The site on this tail assembly chaperone posed a mixed chemical problem. Aromatic side chains lay beside an acidic loop, so a binder had to cover a greasy surface while accommodating charged groups that are costly to strip of water. The starting binder was a helical miniprotein of 88 residues.

Target sequence: MAKFEDMLTKAQARAKASKKNKEPFVIEIEGETYSIDYPDAQAYLEMSTLDESEILQQMKVVFRNNPRAFNALMRSLAGQPAEVIEVVLDEMFAFWNDDSLAQPGKSKA

Starting binder: SFFGAVDRLIAQLESFLASKAFSDLAFGNDMNVFRPYNGLKKARAAGDEARIRELMRRFLERTEASKGARANEGLREIMARARETLRQ

The two are predicted to dock like this:
Amino acid sequence: MAKFEDMLTKAQARAKASKKNKEPFVIEIEGETYSIDYPDAQAYLEMSTLDESEILQQMKVVFRNNPRAFNALMRSLAGQPAEVIEVVLDEMFAFWNDDSLAQPGKSKA
Amino acid sequence: SFFGAVDRLIAQLESFLASKAFSDLAFGNDMNVFRPYNGLKKARAAGDEARIRELMRRFLERTEASKGARANEGLREIMARARETLRQ
């Protein structure tokens, strides 16, 4: 019998050993600083079904656990070109692509 | 033909998504693969060549800027095929 809790334990150990950058993305919006957590498994799966044209859905998924940042961003979009949202997402993804920014305790042996 | 080359690119993306090399990518590069893959399928079904070209350019822009993408052999092969397809 397979137990989901055992699978979670294995997954958590693999995640802890990961060299990937999982630091929060920090953004300043209208003078206030917000921290956006690395996407969890649910967010990952939701994002895997989206395409380039589904920008609002992408934003909702990535910002799900930081409604203050989401609301600040939504307010700041007034009068701005639609490309702003895409650029914000691109910057976040580029940040998480940079493994040199990974937490210091995750160095290679 | 261009659409034929796009069909082969989409097939290569599908194979890559099931590969070990894909599992080695960082989250942002996972998104740099998922988004153009899902978008290319829709644009190809619509026969929208201009949209396909835009998606491929965006894909290349993002992956060429990433050390992790350039270091991934499977993704490098897809990047090369995308460049070749755009020349058609």
């Amino acid at each position: 019998m397979a137990k989901f809790e055992d699978m979670l334990t294995k997954a958590q150990a693999r995640a802890k050993a990961s060299k990937k950058n999982k630091e929060p993305f920090v953004i300043e919006i209208e003078g206030e600083t917000y921290s956006i957590d690395y996407p969890d498994a649910q967010a990952y799966l939701e994002m895997s079904t989206l395409d380039e044209s589904e920008i609002l859905q992408q934003m909702k998924v990535v910002f799900r656990n930081n409604p203050r940042a989401f609301n600040a961003l939504m307010r700041s979009l007034a009068g701005q070109p639609a490309e702003v949202i895409e650029v914000v997402l691109d910057e976040m993804f580029a940040f998480w692509n940079d493994d040199s920014l990974a937490q210091p305790g995750k160095s290679k042996a | 033909s261009f659409f034929g080359a796009v069909d082969r690119l989409i097939a290569q993306l599908e194979s890559f998504l099931a590969s070990k090399a894909f599992s080695d990518l960082a989250f942002g590069n996972d998104m740099n693969v998922f988004r153009p893959y899902n978008g290319l399928k829709k644009a190809r079904a619509a026969g929208d060549e201009a949209r396909i070209r835009e998606l491929m350019r965006r894909f290349l822009e993002r992956t060429e800027a990433s050390k992790g993408a350039r270091a991934n052999e499977g993704l490098r092969e897809i990047m090369a095929r995308a460049r070749e397809t755009l020349r058609q």

All structures and effects on binding described here came from a structure prediction model, and none was measured at the bench. Each variant was made from the baseline, the best design up to that point.

## Variant 1: F27W, R58H

With F27W and R58H, predicted affinity held level and the baseline stayed. Binder Trp27 met the same target residues as Phe27 had: Tyr38, Pro39, Tyr44, Phe93 and Trp96. This aromatic pocket apparently had room for a larger ring. Binder position 58 traded a salt bridge to target Glu86 for a hydrogen bond to target Glu52.

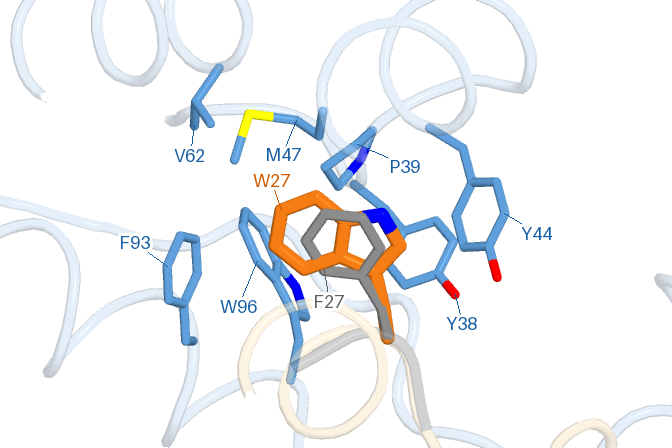
F27W, with the old side chain gray, the new one orange, and target residues including Tyr38, Tyr44, Phe93 and Trp96 blue. Each close-up shows one of several predicted models, with close polar atoms joined by dashes; the text follows the consensus of the predictions, so the two can differ.

## Variant 2: S15A

S15A left the design about as likely to bind, by the model, and was not kept. Neither serine nor alanine at this position in the binder's first helix made steady contact with the target, which probably explains why the hydroxyl was dispensable.

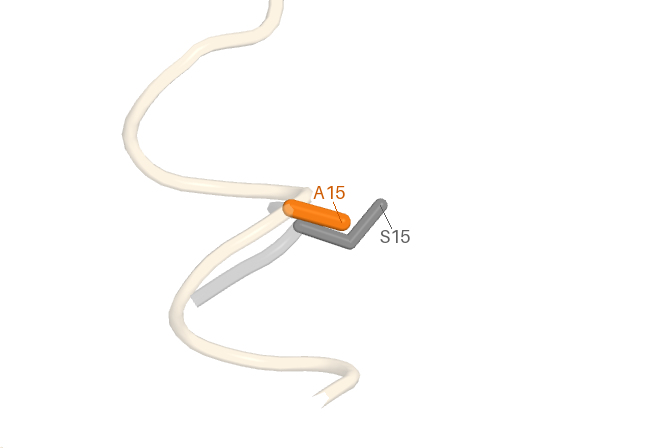
S15A, with no target residue near enough to draw.

## Variant 3: R51P, L55R, R58Q

Predicted affinity rose with R51P, L55R and R58Q, and this variant became the baseline. In the binder's fourth helix, Arg55 formed a salt bridge with target Glu52, where leucine had only rested against it. Binder Gln58 also lay against that glutamate, giving up arginine's bridge to target Glu86, while position 51 lost a marginal contact. Better pairing with the acidic loop may have helped, but no change was isolated.

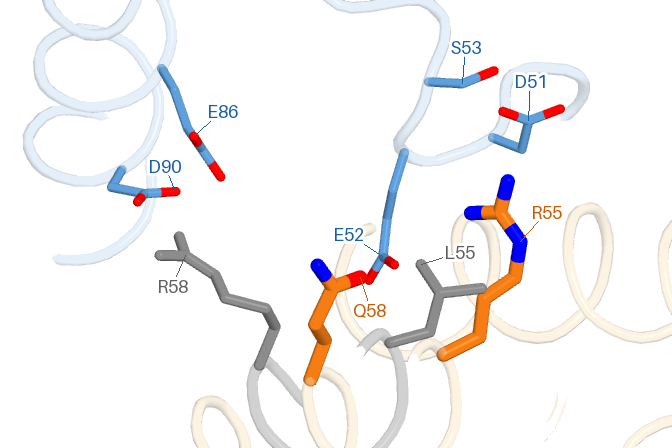
L55R and R58Q near target Asp51, Glu52, Glu86 and Asp90.

## Variant 4: M31L, R35V

M31L with R35V made binding far less likely, by the model, and both were dropped. The binder could no longer be placed reliably. In the baseline's third helix, Met31 had touched target Met47 and Phe93, and Arg35 had stretched along target Asp51, Glu52 and Phe93. Branched replacements may have lacked the reach, and valine also removed a positive charge beside the acids.

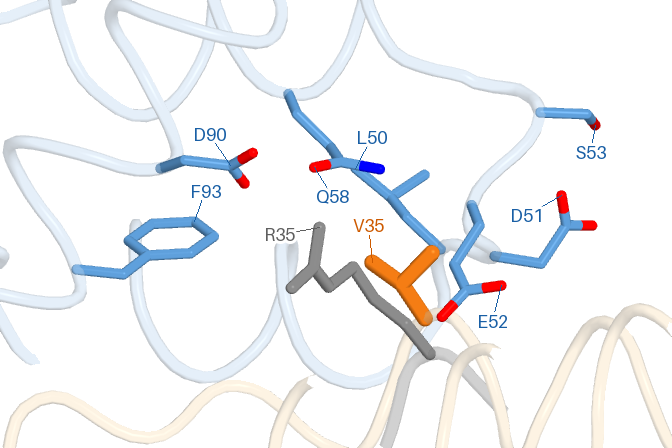
R35V, overlaid on the earlier design's pose, near target Asp51, Glu52, Gln58 and Phe93.

## Variant 5: G28A, D30K, R55L

Predicted affinity fell steeply with G28A, D30K and R55L, so the baseline stood. No dependable complex emerged. Previously, the backbone of binder Gly28 had hydrogen-bonded to target Asn97, binder Asp30 had bonded to target Tyr44, and binder Arg55 had paired with target Glu52. An added methyl could have crowded the close backbone approach, or lysine could have suited the tyrosine poorly.

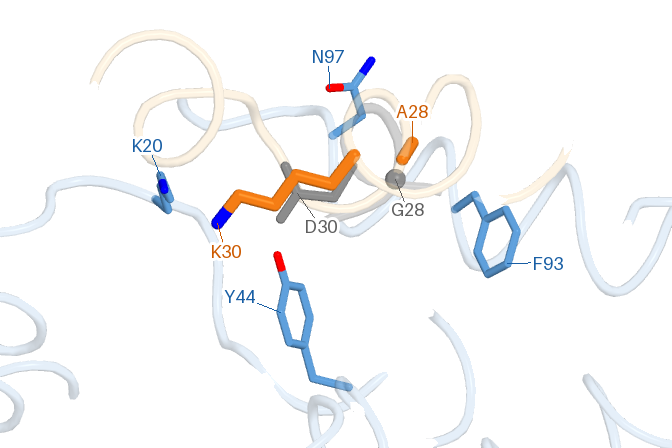
G28A and D30K with target Lys20, Tyr44, Phe93 and Asn97.

## Variant 6: D24A, F27Y, Q58N

The variant carrying D24A, F27Y and Q58N was much less likely to bind, by the model, and was discarded. Its placement was uncertain. Binder Asp24 had only grazed target Lys20, and binder Gln58 had leaned on target Glu52, whereas binder Phe27 had filled the aromatic pocket. Burying a tyrosine hydroxyl without a partner was a plausible cost, though untested alone.

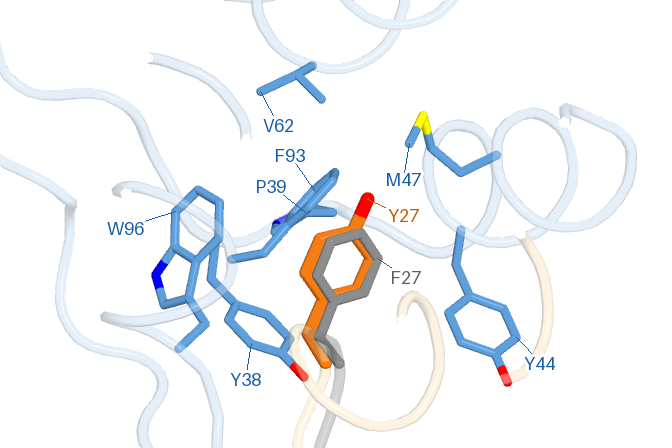
F27Y among target Tyr38, Pro39, Tyr44, Phe93 and Trp96.

## Variant 7: D30Q

D30Q alone raised predicted affinity and was carried forward. Like the aspartate before it, binder Gln30 in the third helix lay against target Tyr44 and hydrogen-bonded to it, so the contacts did not explain the gain. A neutral amide may have been cheaper to partly bury than a carboxylate, especially against an acidic target.

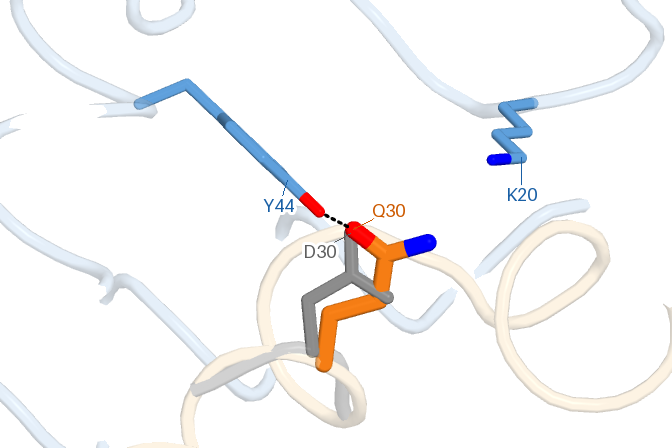
D30Q beside target Lys20 and Tyr44.

## Variant 8: F27W, N29S

Predicted affinity fell with F27W and N29S, and neither was kept. Binder Trp27 retained the pocket contacts and added target Met47. Binder Ser29 bonded to target Asp98, abandoning asparagine's hydrogen bonds to target Asn97. Binder Gly28 lost its bond to that residue too, and binder Arg55 lost its salt bridge. Since tryptophan had been tolerated in variant 1, suspicion fell more on the serine.

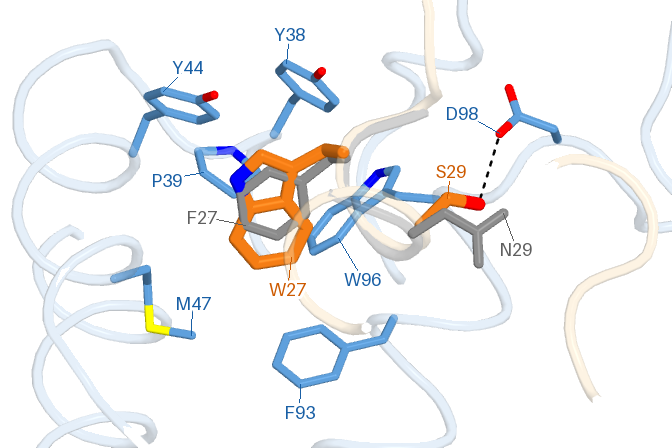
F27W and N29S with target Tyr44, Met47, Phe93, Trp96 and Asp98.

## Variant 9: L25S

By the model, L25S made the design less likely to bind, and it was set aside. This binder loop position kept its backbone hydrogen bond to target Lys20. Nearby, however, binder Gly28 switched its bond from target Asn97 to target Trp96, and binder Asn29 lost part of its hold on target Asn97. Leucine may have helped indirectly, by shaping the entry to the third helix.

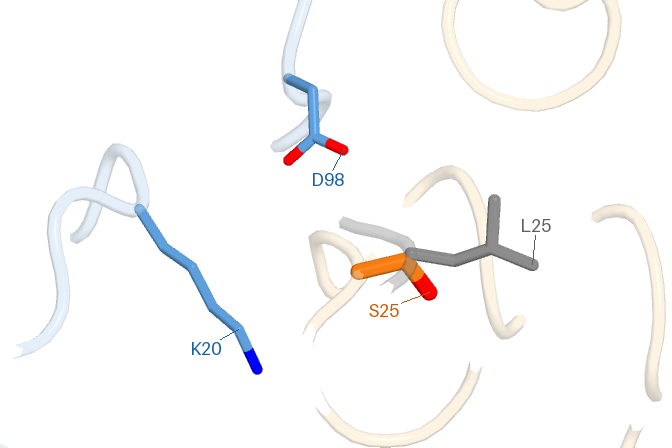
L25S near target Lys20 and Asp98.

## Variant 10: F27L, Q30I

F27L and Q30I brought a large fall in predicted affinity and were rejected. Binder Leu27 stayed in the pocket but no longer reached target Phe93. Binder Ile30 touched target Tyr44 without a hydrogen bond, and binder Met31 lost contact with that tyrosine. A less completely filled pocket and a missing polar partner could both have contributed.

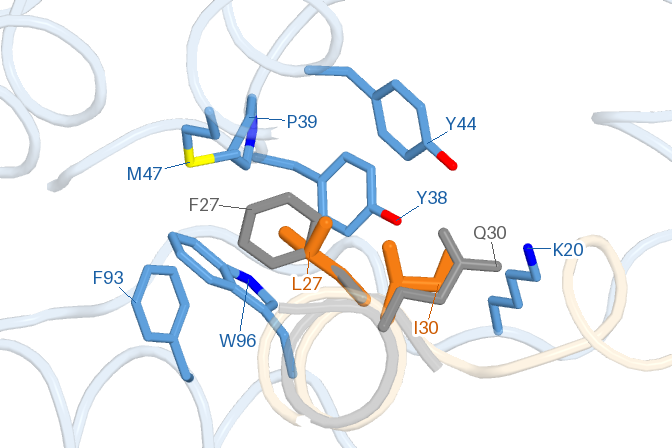
F27L and Q30I with target Tyr38, Tyr44, Phe93 and Trp96.

## Variant 11: R55Q

Predicted affinity was essentially unchanged by R55Q, so the baseline kept arginine. Binder Gln55 merely brushed target Glu52, while binder Arg35 picked up a salt bridge to it. The bridge from position 55 thus looked dispensable, perhaps because another arginine could serve the same acid.

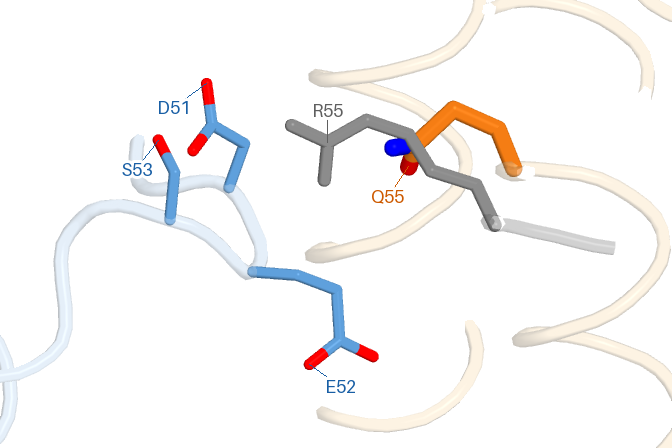
R55Q beside target Asp51, Glu52 and Ser53.

## Variant 12: A26L, M31W, F34I

Together, A26L, M31W and F34I left the design far less likely to bind, by the model, and went no further. The prediction settled on no trustworthy arrangement. Binder Ala26 had sat against target Asn97, binder Met31 among target Tyr44, Met47 and Phe93, and binder Phe34 against target Tyr44 and Ser48. Added bulk at the first two positions, or loss of the ring at the third, could have spoiled the fit.

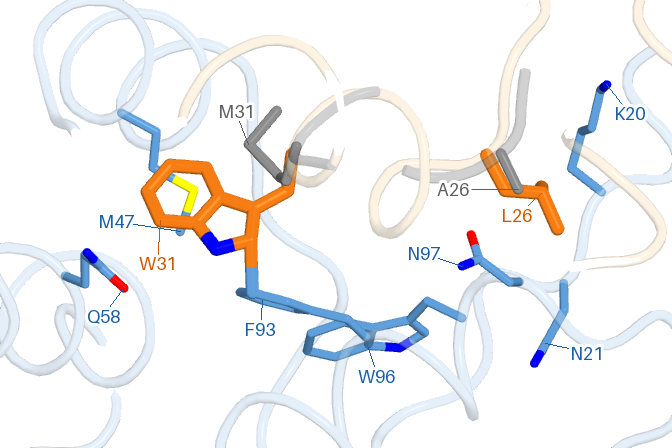
M31W and A26L with target Met47, Phe93, Trp96 and Asn97.

## Variant 13: F27L, Q30M, R35E

Predicted affinity fell sharply with F27L, Q30M and R35E, and the baseline was retained. Without a reliable complex, only the old contacts offered clues. The binder lost its ring in the aromatic pocket, its amide bonded to target Tyr44, and its arginine bonded to target Gln58. Glutamate at binder position 35 would probably also have been repelled by target Asp51 and Glu52.

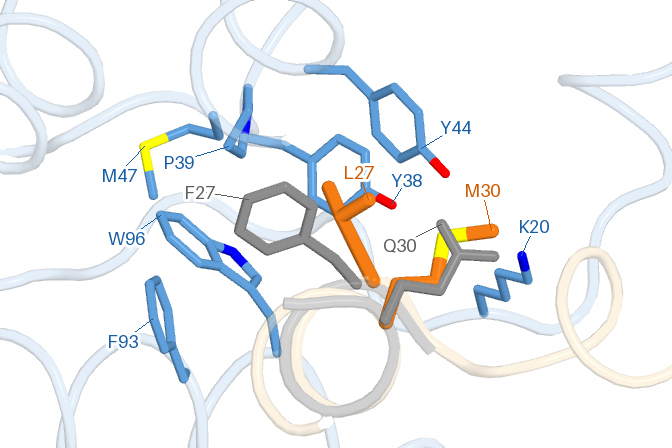
F27L and Q30M, overlaid on the earlier design's pose, with target Tyr38, Tyr44, Phe93 and Trp96.

## Variant 14: F27N, R35S, N38M

With F27N, R35S and N38M, the model found binding much less likely, and the changes were dropped. The binder's position was left unresolved. Binder Asn38 had hydrogen-bonded to the backbone of target Ser48 and Leu50, a role that methionine's side chain suits poorly. The other changes put small polar groups in place of the pocket ring and the long arginine, so any of the three could have been costly.

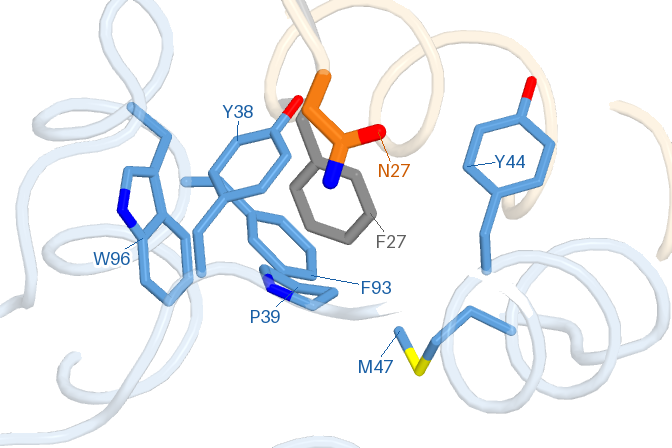
F27N, overlaid on the earlier design's pose, among target Tyr38, Tyr44, Phe93 and Trp96.

## Variant 15: F34Y, R55L

F34Y and R55L raised predicted affinity, and both entered the baseline. In the third helix, binder Tyr34 kept phenylalanine's contacts with target Tyr44 and Ser48. Binder Leu55 rested against target Glu52, whose salt bridge passed to binder Arg35, as in variant 11. A hydroxyl may have suited this partly polar edge, but it made no new hydrogen bond to the target, and neither change could be credited alone.

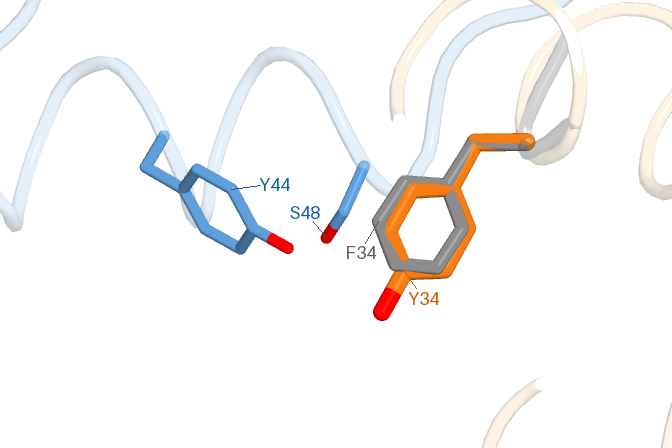
F34Y beside target Tyr44 and Ser48.

## Variant 16: Y34H, G39A

The Y34H and G39A variant was less likely to bind, by the model, and was not adopted. Binder His34 still touched target Ser48 but exchanged packing against target Tyr44 for a hydrogen bond. Binder Ala39 pressed against target Asp51, which glycine had scarcely reached. Either the smaller ring or a methyl beside the carboxylate might have outweighed the new contacts.

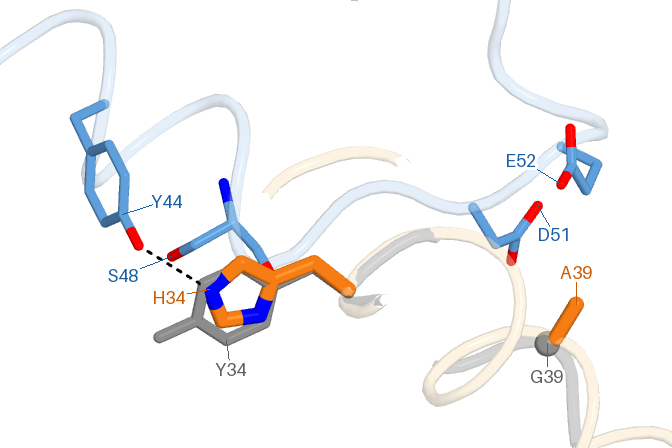
Y34H and G39A with target Tyr44, Ser48, Asp51 and Glu52.

## Variant 17: Q30D, M31P, Q58R

Predicted affinity fell a long way with Q30D, M31P and Q58R, leaving the baseline in place. The model offered no credible docking. Binder Asp30 and Arg58 had both been accommodated in the starting design, making proline the likeliest main cause. It could have distorted the third helix while removing methionine's contacts with target Tyr44, Met47 and Phe93.

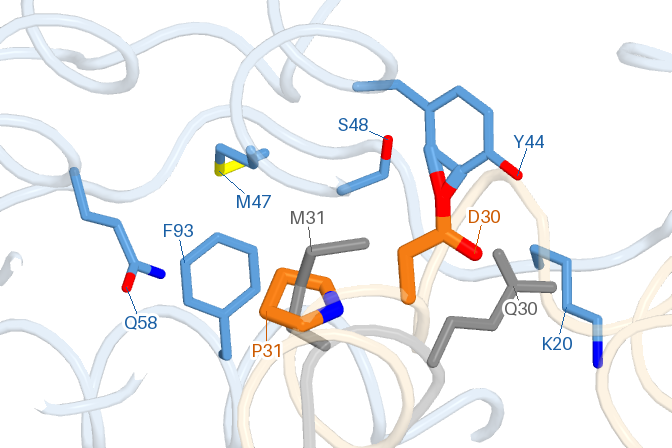
M31P and Q30D near target Tyr44, Met47 and Phe93.

## Variant 18: L25P, F27W

Binding became far less likely, by the model, with L25P and F27W, and the pair was discarded. No well-defined complex was predicted. Binder Leu25 had made a backbone hydrogen bond to target Lys20, and proline may have bent that loop out of position. Tryptophan had fitted the pocket in earlier variants, although a contribution here could not be excluded.

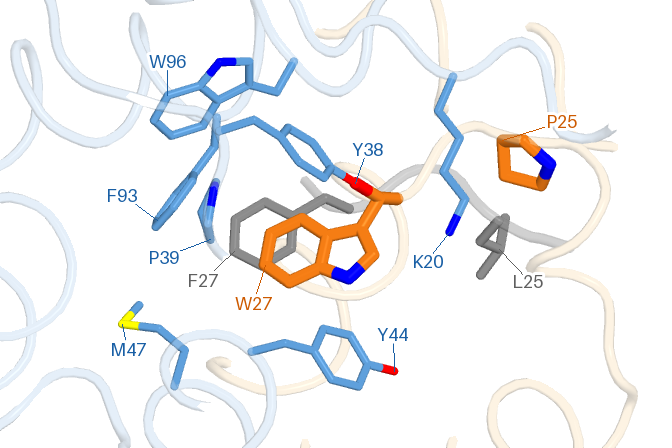
F27W and L25P with target Lys20, Tyr44, Phe93 and Trp96.

## Variant 19: Q30N, Q58R, R62Y

Predicted affinity stayed about the same with Q30N, Q58R and R62Y, and the baseline remained. Binder Asn30 preserved the hydrogen bond to target Tyr44, and binder Arg58 regained its bridge to target Glu86. Binder Tyr62 replaced salt bridges to target Glu52 and Asp90 with hydrogen bonds to target Glu86 and Asp90, while binder Arg35 lost its bridge. Gains and losses on this acidic surface seemed to cancel.

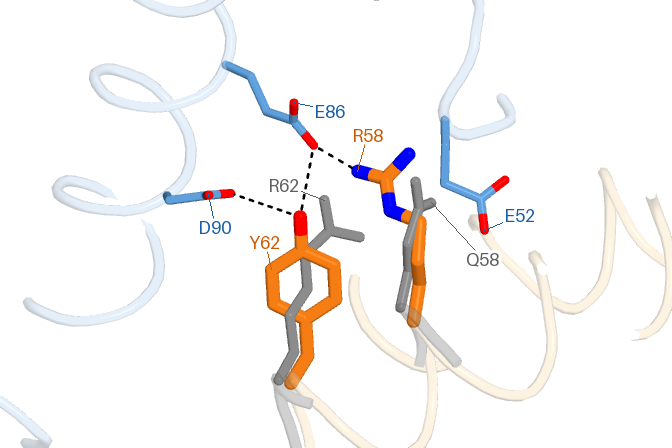
R62Y and Q58R with target Glu52, Glu86 and Asp90.

## The resulting design

Variant 15 was the best overall and was far more likely to bind than the start, by the model. It carried D30Q, F34Y, R51P and R58Q, with position 55 back at leucine.

Final binder: SFFGAVDRLIAQLESFLASKAFSDLAFGNQMNVYRPYNGLKKARAAGDEAPIRELMRQFLERTEASKGARANEGLREIMARARETLRQ

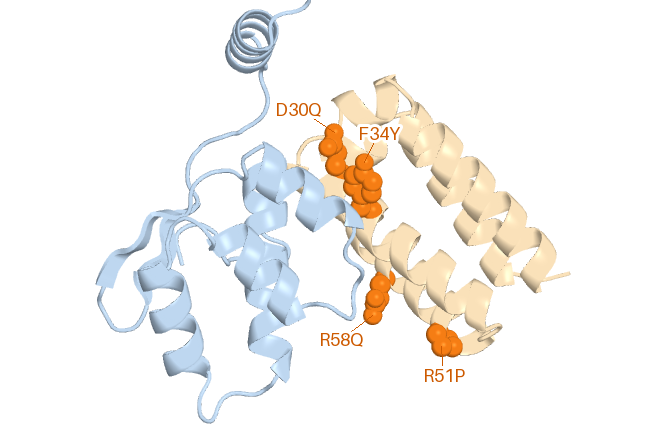
The whole final complex, with the target pale blue, the binder pale orange, and side chains that differ from the start as orange spheres.

## What the predictions favored

The binder's third helix carried most of the interface. The predictions favored phenylalanine at position 27 in the target's aromatic pocket, with tryptophan tolerated in one setting, and flexible methionine at 31. Beside target Tyr44, they favored a neutral hydrogen-bonding amide at binder position 30, the only gain traced to a single change, and a large ring such as tyrosine at 34.

Polar contacts framed this core. Binder Leu25, Gly28 and Asn29 supported the approach to target Lys20 and Asn97, while binder Arg35, Asn38 and Lys42 met the acidic loop, although Lys42 was never varied. Individual salt bridges from the fourth helix appeared exchangeable.

The predictions argued against serine at binder position 25. Less certainly, because the changes came in groups, they also disfavored proline at 25 or 31, nonaromatic residues or tyrosine at 27, substitutions at 28 and 29, branched or bulky replacements at 31, and short or acidic side chains at 35.